# Changing an antibody Fv against the NudC domain-containing protein 1 CS domain

The starting design is an antibody Fv that sits on the loops and neighbouring strand residues of its target, the CS domain of Xenopus laevis NudC domain-containing protein 1.

Target: KREPLYNWQQTGEEVTLTFLLPEGKTKEDLNIKFLPGEIDISIKDQGTFLKGQLYSDVDCESSAWIMKEGRGVEVTLTKREPGCTWAELV

Starting design: VH: QVQLVQSGAEVKKPGASVKVSCKASGYTFTKHFINWMRQAPGQGLEWMGWIYPKTGKTKYADKFQGRVTFTLDTSISTAYMELSRLRSDDTAVYYCARQGETDASLDYWGQGTLVTVSS VL: DVVMTQSPLSLPVTLGQPASISCRSSQSVLASNGDIFLHWYLQKPGQSPQLLIYKASNRASGVPDRFSGSGSGTDFTLKISRVEAEDVGVYYCMQALHMPYTFGQGTKLEIK

Modelled complex:
């Protein structure tokens, strides 16, 4: 089975996006723009990783990302409409 | 252990309002939406809406918009549902239920509150 | 609104025999990450509903393994491998992907 480029999950309040940085990249290579209705993730020297219209709006001020163990990245998007179940990320 | 305990049965006349309480225990009250449902005698379940204790945000099913209000007292981990301008077809058992964090299931339910509206 | 259609609405079963309940949604309840927002509840006589199966196939805590759920997209099945007296009640499916959340009409399981 083909692995997706990213995985996403949700609670009533948040959407969590996880992916692996390509081998040889670090957090300094990662650019994530938090926009209310858009996800925009790019990686230095590789271009766009994920860009598109989000299923629903998010609160940019409470959205964030962190590095996880290894090359893992976790992006947390705070739903502007909590309780809205998302059928898709983008 | 998660528990939701509702207030007792009510008998109301048409045009009145009713307020049902739902006291939660055994979990972090602010981490879970509280949903409200009703069930008319011999009928199925109907979703009325939810309230999010962390923020106070509410969502009401269109059918109840304008007549139902959800409120909270977070100091005693209690949610309230108030239904106004009651009519005889509002006679039902009213339930509160906790929403699962990741799956939107209704994993724990109150015991139900019978509201009877009769002239 | 997403319409949830259960069949049968009345299900008389002999003790110890299997039972099967169908639930069909008018729209897909499958999210793009594979999550299925379809849940089953049992309401025993005189009681409030209780969660049986969440996300189509996962048993809630304390639910015996004779209960199983399956399906995807729009067609779902709840199965009881060997019906016991305590299984009597009304079974509801519910979808929680689309607002408003909606329930099926209920399937009343009785022992004949």
């Amino acid at each position: 089975k083909r692995e997706p480029l990213y995985n996403w999950q949700q609670t009533g309040e948040e959407v969590t996006l996880t992916f692996l940085l390509p081998e040889g990249k670090t957090k300094e290579d990662l650019n994530i723009k938090f926009l209310p209705g858009e996800i925009d993730i790019s990686i230095k020297d590789q271009g766009t990783f994920l860009k598109g219209q989000l299923y629903s709006d998010v609160d940019c001020e409470s959205s964030a990302w962190i590095m996880k163990e290894g090359r893992g990245v976790e992006v947390t998007l705070t739903k502007r409409e909590p309780g809205c179940t998302w059928a898709e990320l983008v | 252990q998660v528990q939701l305990v509702q207030s007792g049965a009510e008998v109301k006349k048409p045009g009145a309002s009713v307020k049902v309480s739902c006291k939660a225990s055994g979990y972090t009250f602010t981490k879970h939406f509280i949903n409200w449902m009703r069930q008319a005698p011999g009928q199925g379940l109907e979703w009325m809406g939810w309230i999010y204790p962390k923020t106070g945000k509410t969502k009401y099913a269109d059918k109840f918009q304008g007549r139902v209000t959800f409120t909270l007292d977070t100091s005693i981990s209690t949610a309230y549902m108030e239904l106004s301008r009651l009519r005889s077809d509002d006679t039902a058992v009213y339930y509160c239920a906790r929403q699962g964090e990741t799956d939107a299931s209704l994993d724990y339910w109150g015991q139900g509150t019978l509201v009877t509206v009769s002239s | 609104d997403v319409v949830m259609t259960q069949s049968p609405l009345s299900l008389p079963v002999t003790l110890g025999q299997p039972a099967s309940i169908s639930c069909r949604s008018s729209q897909s309840v499958l999210a793009s990450n594979g999550d299925i927002f379809l849940h089953w509840y049992l309401q025993k006589p005189g009681q409030s509903p209780q969660l049986l199966i969440y996300k189509a196939s996962n048993r809630a805590s304390g639910v015996p393994d004779r209960f199983s759920g399956s399906g995807s997209g729009t067609d779902f099945t709840l199965k009881i491998s060997r019906v016991e007296a305590e299984d009597v009640g009304v079974y509801y499916c519910m979808q929680a992907l689309h607002m408003p959340y909606t329930f099926g009409q209920g399937t009343k399981l009785e022992i004949k």

Binder residues are marked HC (heavy chain) or LC (light chain), and numbering runs sequentially along each chain. HC F33, W50 and Y52 gather around target P82, while HC Y52 and K54 engage target E13. The LC loops cover target W8, T85, A87 and E88.

Nothing here is measured: every structure and outcome is a computed prediction. Each step modifies the parent, the best design so far.

## Step 1: LC A96N

LC A96, in CDR-L3, hydrogen-bonds to target T85 through its backbone. The variant shows unchanged predicted binding, so the parent stays. Asparagine keeps that bond, which needs no particular side chain.

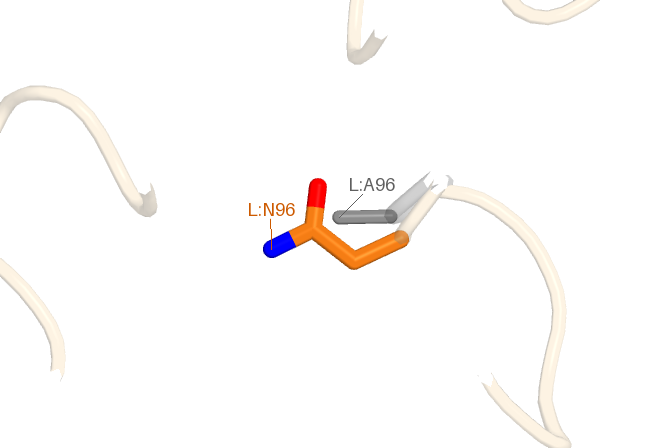
LC A96N, with the old side chain gray and the new orange; target residues, where drawn, are blue. Throughout, dashed lines are the polar contacts of just the one model drawn; some don't hold up in repeat predictions, and the text doesn't count them.

## Step 2: HC T102D + HC D107E + LC Y101F

HC T102 grazes target Q10 and T11, LC Y101 grazes target G83 and T85, and HC D107 makes no lasting contact. With these changes engineered in, the target is expected to find an unchanged partner. The parent stays, and all three positions remain peripheral.

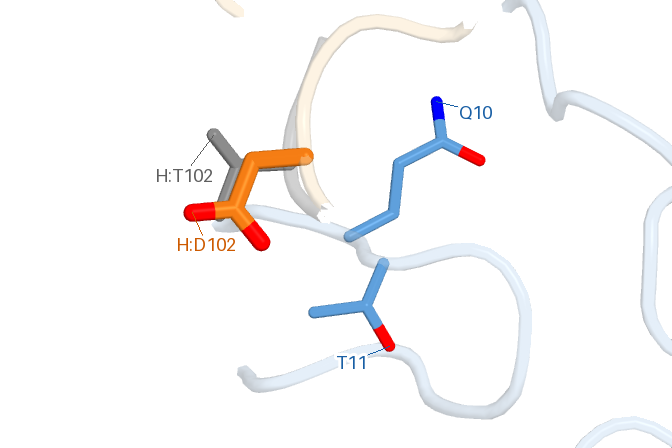
HC T102D beside target Q10 and T11.

## Step 3: LC A31V + LC S32W + LC L97Q + LC Y101S

LC A31 and S32 meet target W8 and A87, LC L97 rests on target T85 and A87, and LC Y101 is marginal. The variant is predicted to bind far worse and is dropped. No reliable pose emerges. Tryptophan may crowd the close approach of CDR-L1, but its effect is not isolated.

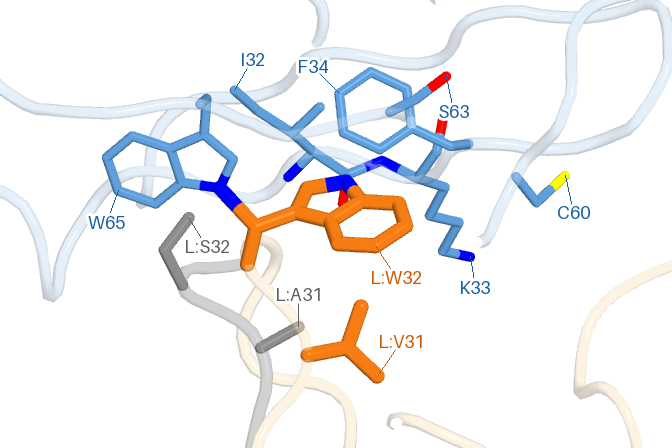
LC S32W and A31V with target I32, K33, F34 and W65.

## Step 4: HC K57Y + HC T102D + LC Y101F

HC K57 lies against target P82, while the other two only brush the surface. With these changes, the modelled association seems to hold, and the parent stays. Tyrosine takes over the proline contact, suggesting that it needs no positive charge.

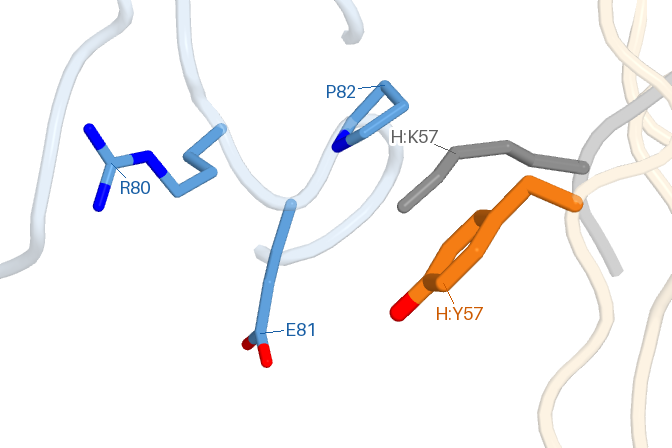
HC K57Y near target R80, E81 and P82.

## Step 5: HC W50N + HC E101L + HC T102Y + LC S32R

HC W50 covers target P82 and G83, HC E101 bonds to the target G12 backbone, and HC T102 skims target T11. LC S32 hydrogen-bonds to target W8 and A87. Predicted call: no difference, so the parent stays.

The HC W50 packing and the bonds to target G12 and W8 fade. In exchange, HC Y102 meets target T11 and LC R32 forms a salt bridge with target E88, so gains may offset losses.

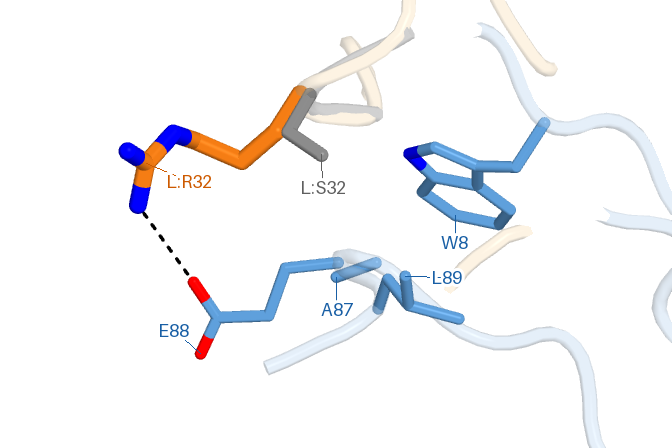
LC S32R with target W8, A87 and E88.

## Step 6: HC T102N + HC D107E + LC A31V

LC A31 sits against target W8 and A87, while the two CDR-H3 residues touch little or nothing. This variant shows better predicted binding and becomes the parent. The contacts stay the same and do not explain the gain.

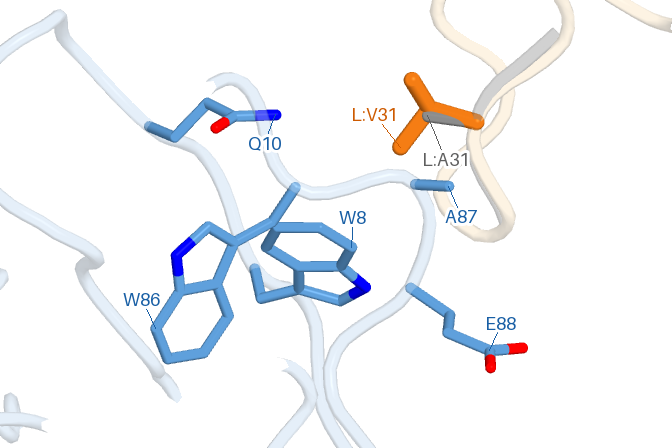
LC A31V among target W8, Q10 and A87.

## Step 7: HC W50E + HC E101Y + LC N33S

HC W50 covers target P82 and G83, while HC E101 and LC N33 bond to the backbones of target G12 and W8, respectively. The target is predicted to find this variant a far looser partner, so it is discarded.

HC Y101 keeps its bond, LC S33 does not, and HC E50 hardly reaches the target. Losing the tryptophan is tolerated in step 5, so the added charge or the missing LC bond may matter more.

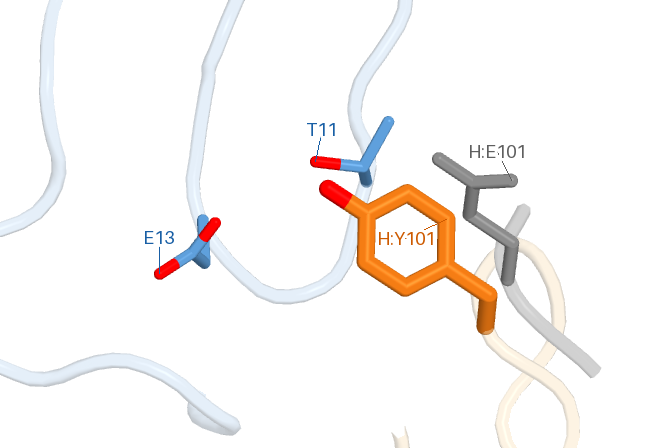
HC E101Y beside target T11 and E13.

## Step 8: HC T55K + HC A104L + LC S32G

Neither HC residue has a steady contact, whereas LC S32 engages target W8, A87 and E88. The variant is predicted to bind slightly better and is carried forward.

HC K55 adds a salt bridge to target E13, and HC L104 reaches target T85. LC G32 keeps only the backbone bond to target A87, and HC E101 loses its bond to target G12. The new charge pair and packing plausibly outweigh the losses.

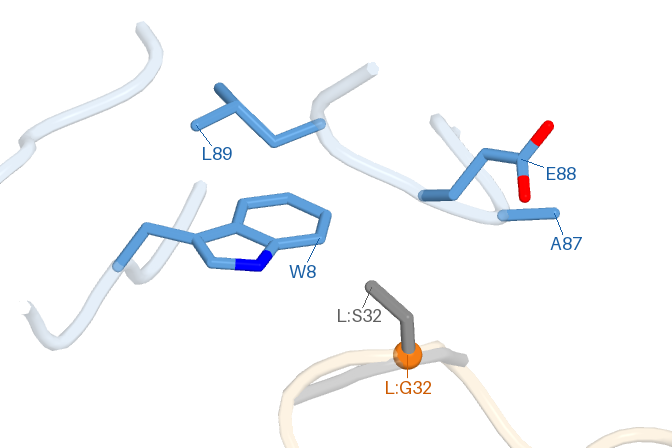
LC S32G with target W8, A87 and E88.

## Step 9: HC K54R + HC K55Y + LC D35L

Both CDR-H2 lysines pair with target E13, and LC D35 grazes target Q9. With these changes, the modelled association seems to deteriorate sharply, and the parent stays. The pose is too uncertain to read, though disturbing both lysines is a plausible cause.

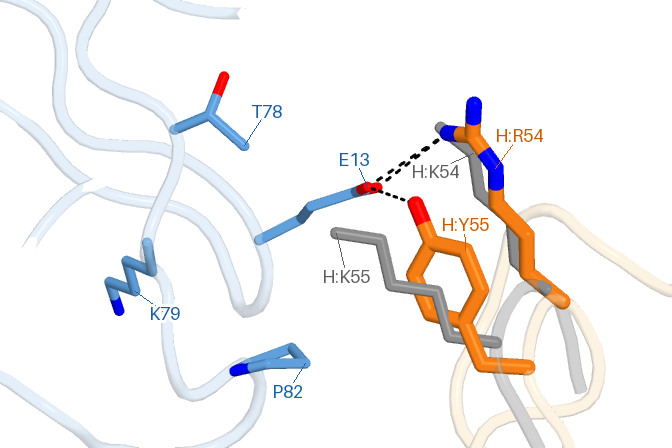
HC K55Y and K54R with target E13, T78, K79 and P82.

## Step 10: HC Y52Q + HC K55E + HC K57M + LC V31Y

HC Y52 and K55 hold target E13, HC K57 brushes target P82, and LC V31 meets target W8 and A87. Predicted call: far worse, and nothing is kept. There is no trustworthy pose. Glutamate might repel target E13, or tyrosine might crowd CDR-L1.

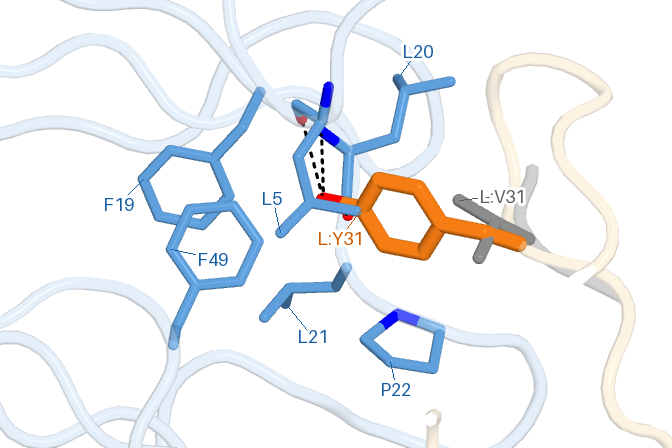
LC V31Y with target L5, F19, L21 and F49.

## Step 11: HC K55T + LC G32S + LC D35N

HC K55 pairs with target E13, LC G32 bonds to target A87, and LC D35 skims target Q9. The variant shows poorer predicted binding and is set aside.

LC S32 and N35 add hydrogen bonds to target W8 and Q9, but HC T55 cannot make the salt bridge. That charge pair may be worth more than the added bonds.

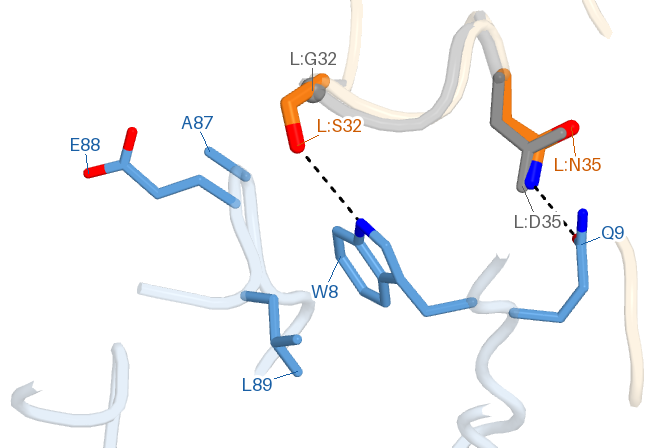
LC G32S and D35N near target W8, Q9, A87 and E88.

## Step 12: HC F33M + LC V31I + LC N33L

HC F33 spans target G12, P82 and G83, and both LC residues lie against target W8. The target is expected to find this a much looser partner, so the parent stays. No dependable pose results. Methionine lacks the ring and leucine cannot form side-chain hydrogen bonds, so both chains may lose an anchor.

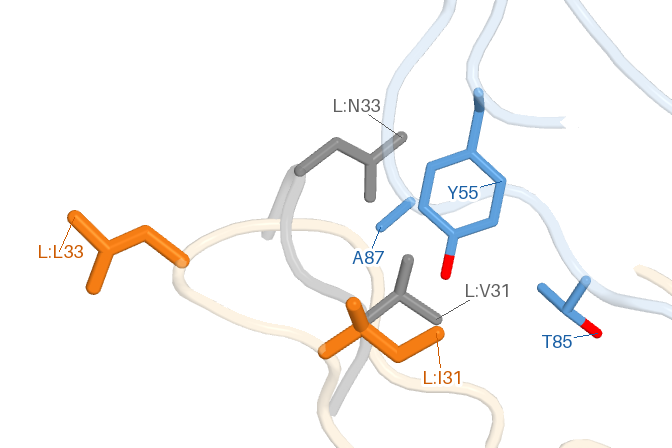
LC V31I and N33L with target Y55, T85 and A87.

## Step 13: LC V31A

LC V31 touches target W8 and A87. The variant is predicted to bind about as well, and valine stays in the parent. Alanine keeps only the target A87 contact, suggesting that the extra methyl groups contribute little here.

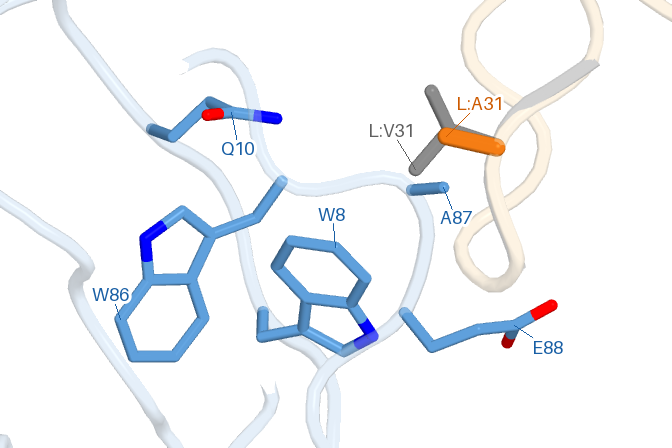
LC V31A among target W8, Q10 and A87.

## Step 14: HC L104Q

HC L104, in CDR-H3, leans on target T85. With glutamine, the computed association seems to hold, and the parent stays. The new side chain only skims target T11, G12 and T85, so leucine's packing looks dispensable.

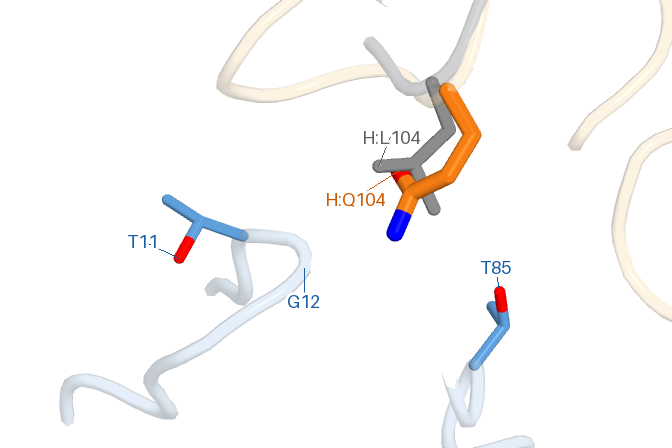
HC L104Q near target T11, G12 and T85.

## Step 15: HC F33I

HC F33, in CDR-H1, bridges two target loops, at G12 and at P82 and G83. Predicted call: worse, so phenylalanine stays.

Isoleucine keeps target G12 and gains a backbone bond to target E13, but releases the other loop. HC Y52 also loses its hydrogen bond to target E13, and HC K54 its salt bridge. The flat ring probably seats both loops, positioning the glutamate for CDR-H2.

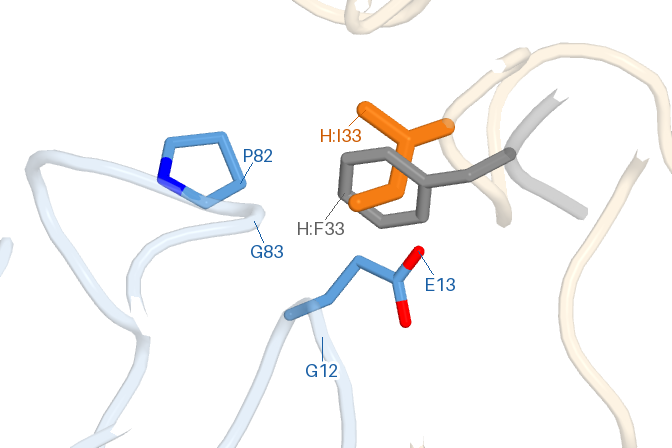
HC F33I with target G12, E13, P82 and G83.

## Step 16: LC A96T

LC A96 bonds to target T85 through its backbone. The variant shows slightly better predicted binding and becomes the parent. The bond persists, and HC K57 settles back onto target P82. Branched threonine might steady the loop in a way asparagine does not, but the local contacts give no explanation.

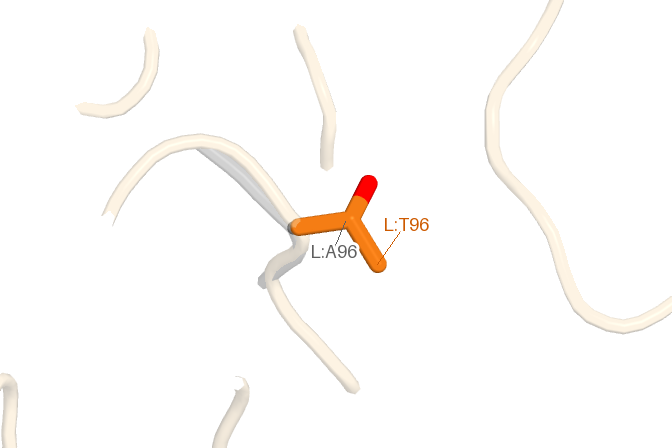
Close-up of LC A96T.

## Step 17: HC F33T + HC N102K + LC D35S

HC F33 covers target G12, P82 and G83, while the other two lightly touch target Q9 to T11. The target is predicted to find this variant a far looser partner, and it is dropped.

HC T33 hydrogen-bonds to target E13, but the ring's packing disappears, as do the bonds from HC Y52 and K54 to that glutamate. The resemblance to step 15 suggests that losing the ring contributes.

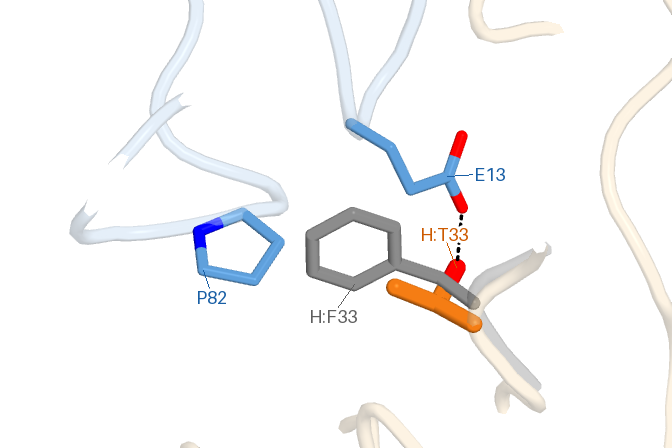
HC F33T beside target E13 and P82.

## Step 18: HC Q99L + HC N102T + LC V31A + LC Y101P

HC Q99 has no stable contact, HC N102 and LC Y101 are marginal, and LC V31 meets target W8 and A87. The variant is predicted to bind slightly better and is kept.

Neither HC L99 nor LC P101 steadily touches the target, HC T102 stays marginal, and LC A31 keeps target A87. HC L104 now reaches target Q10, so the benefit may come indirectly, through loop shape.

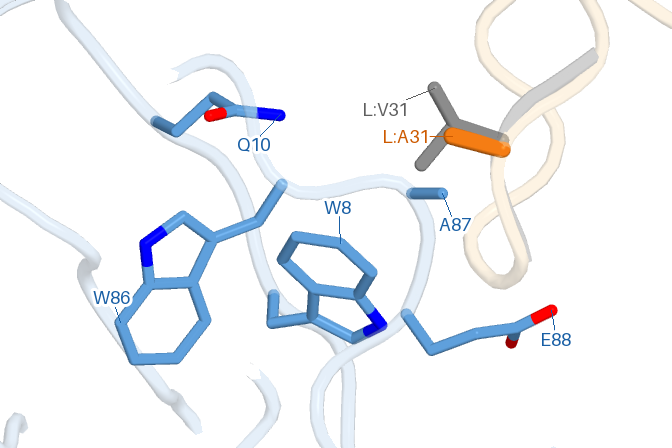
LC V31A with target W8, Q10 and A87.

## The final design and what the target wants

The step 18 variant is the overall best, carrying HC T55K + Q99L + A104L + D107E and LC S32G + A96T + Y101P. It is predicted to bind far better than the start, with a moderately confident interface.

Final design: VH: QVQLVQSGAEVKKPGASVKVSCKASGYTFTKHFINWMRQAPGQGLEWMGWIYPKKGKTKYADKFQGRVTFTLDTSISTAYMELSRLRSDDTAVYYCARLGETDLSLEYWGQGTLVTVSS VL: DVVMTQSPLSLPVTLGQPASISCRSSQSVLAGNGDIFLHWYLQKPGQSPQLLIYKASNRASGVPDRFSGSGSGTDFTLKISRVEAEDVGVYYCMQTLHMPPTFGQGTKLEIK

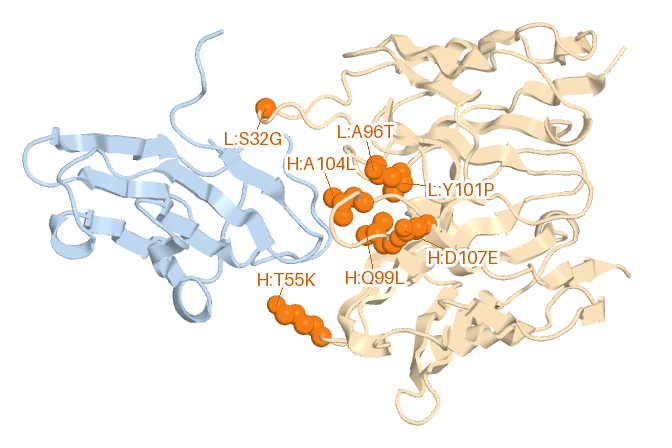
The final complex, with the target pale blue, the binder pale orange and side chains that differ from the start as orange spheres.

The predictions favor an aromatic ring at HC 33 across target G12, P82 and G83, with HC Y52 and lysines at HC 54 and 55 around target E13. On the LC side they favor small residues at 31 and 32, although arginine at 32 is tolerated in one combination, and asparagine at 33 against target W8. LC 32 and 96 supply backbone bonds to target A87 and T85, with hydrophobic LC F37 and L97 alongside. HC 57, 102 and 104 look more forgiving.

The clearest thing to avoid is replacing the HC F33 ring. Removing the lysines around target E13, placing acids at HC 50 or 55, and putting large aromatics at LC 31 or 32 also look unfavorable, though those predictions all come from combined changes.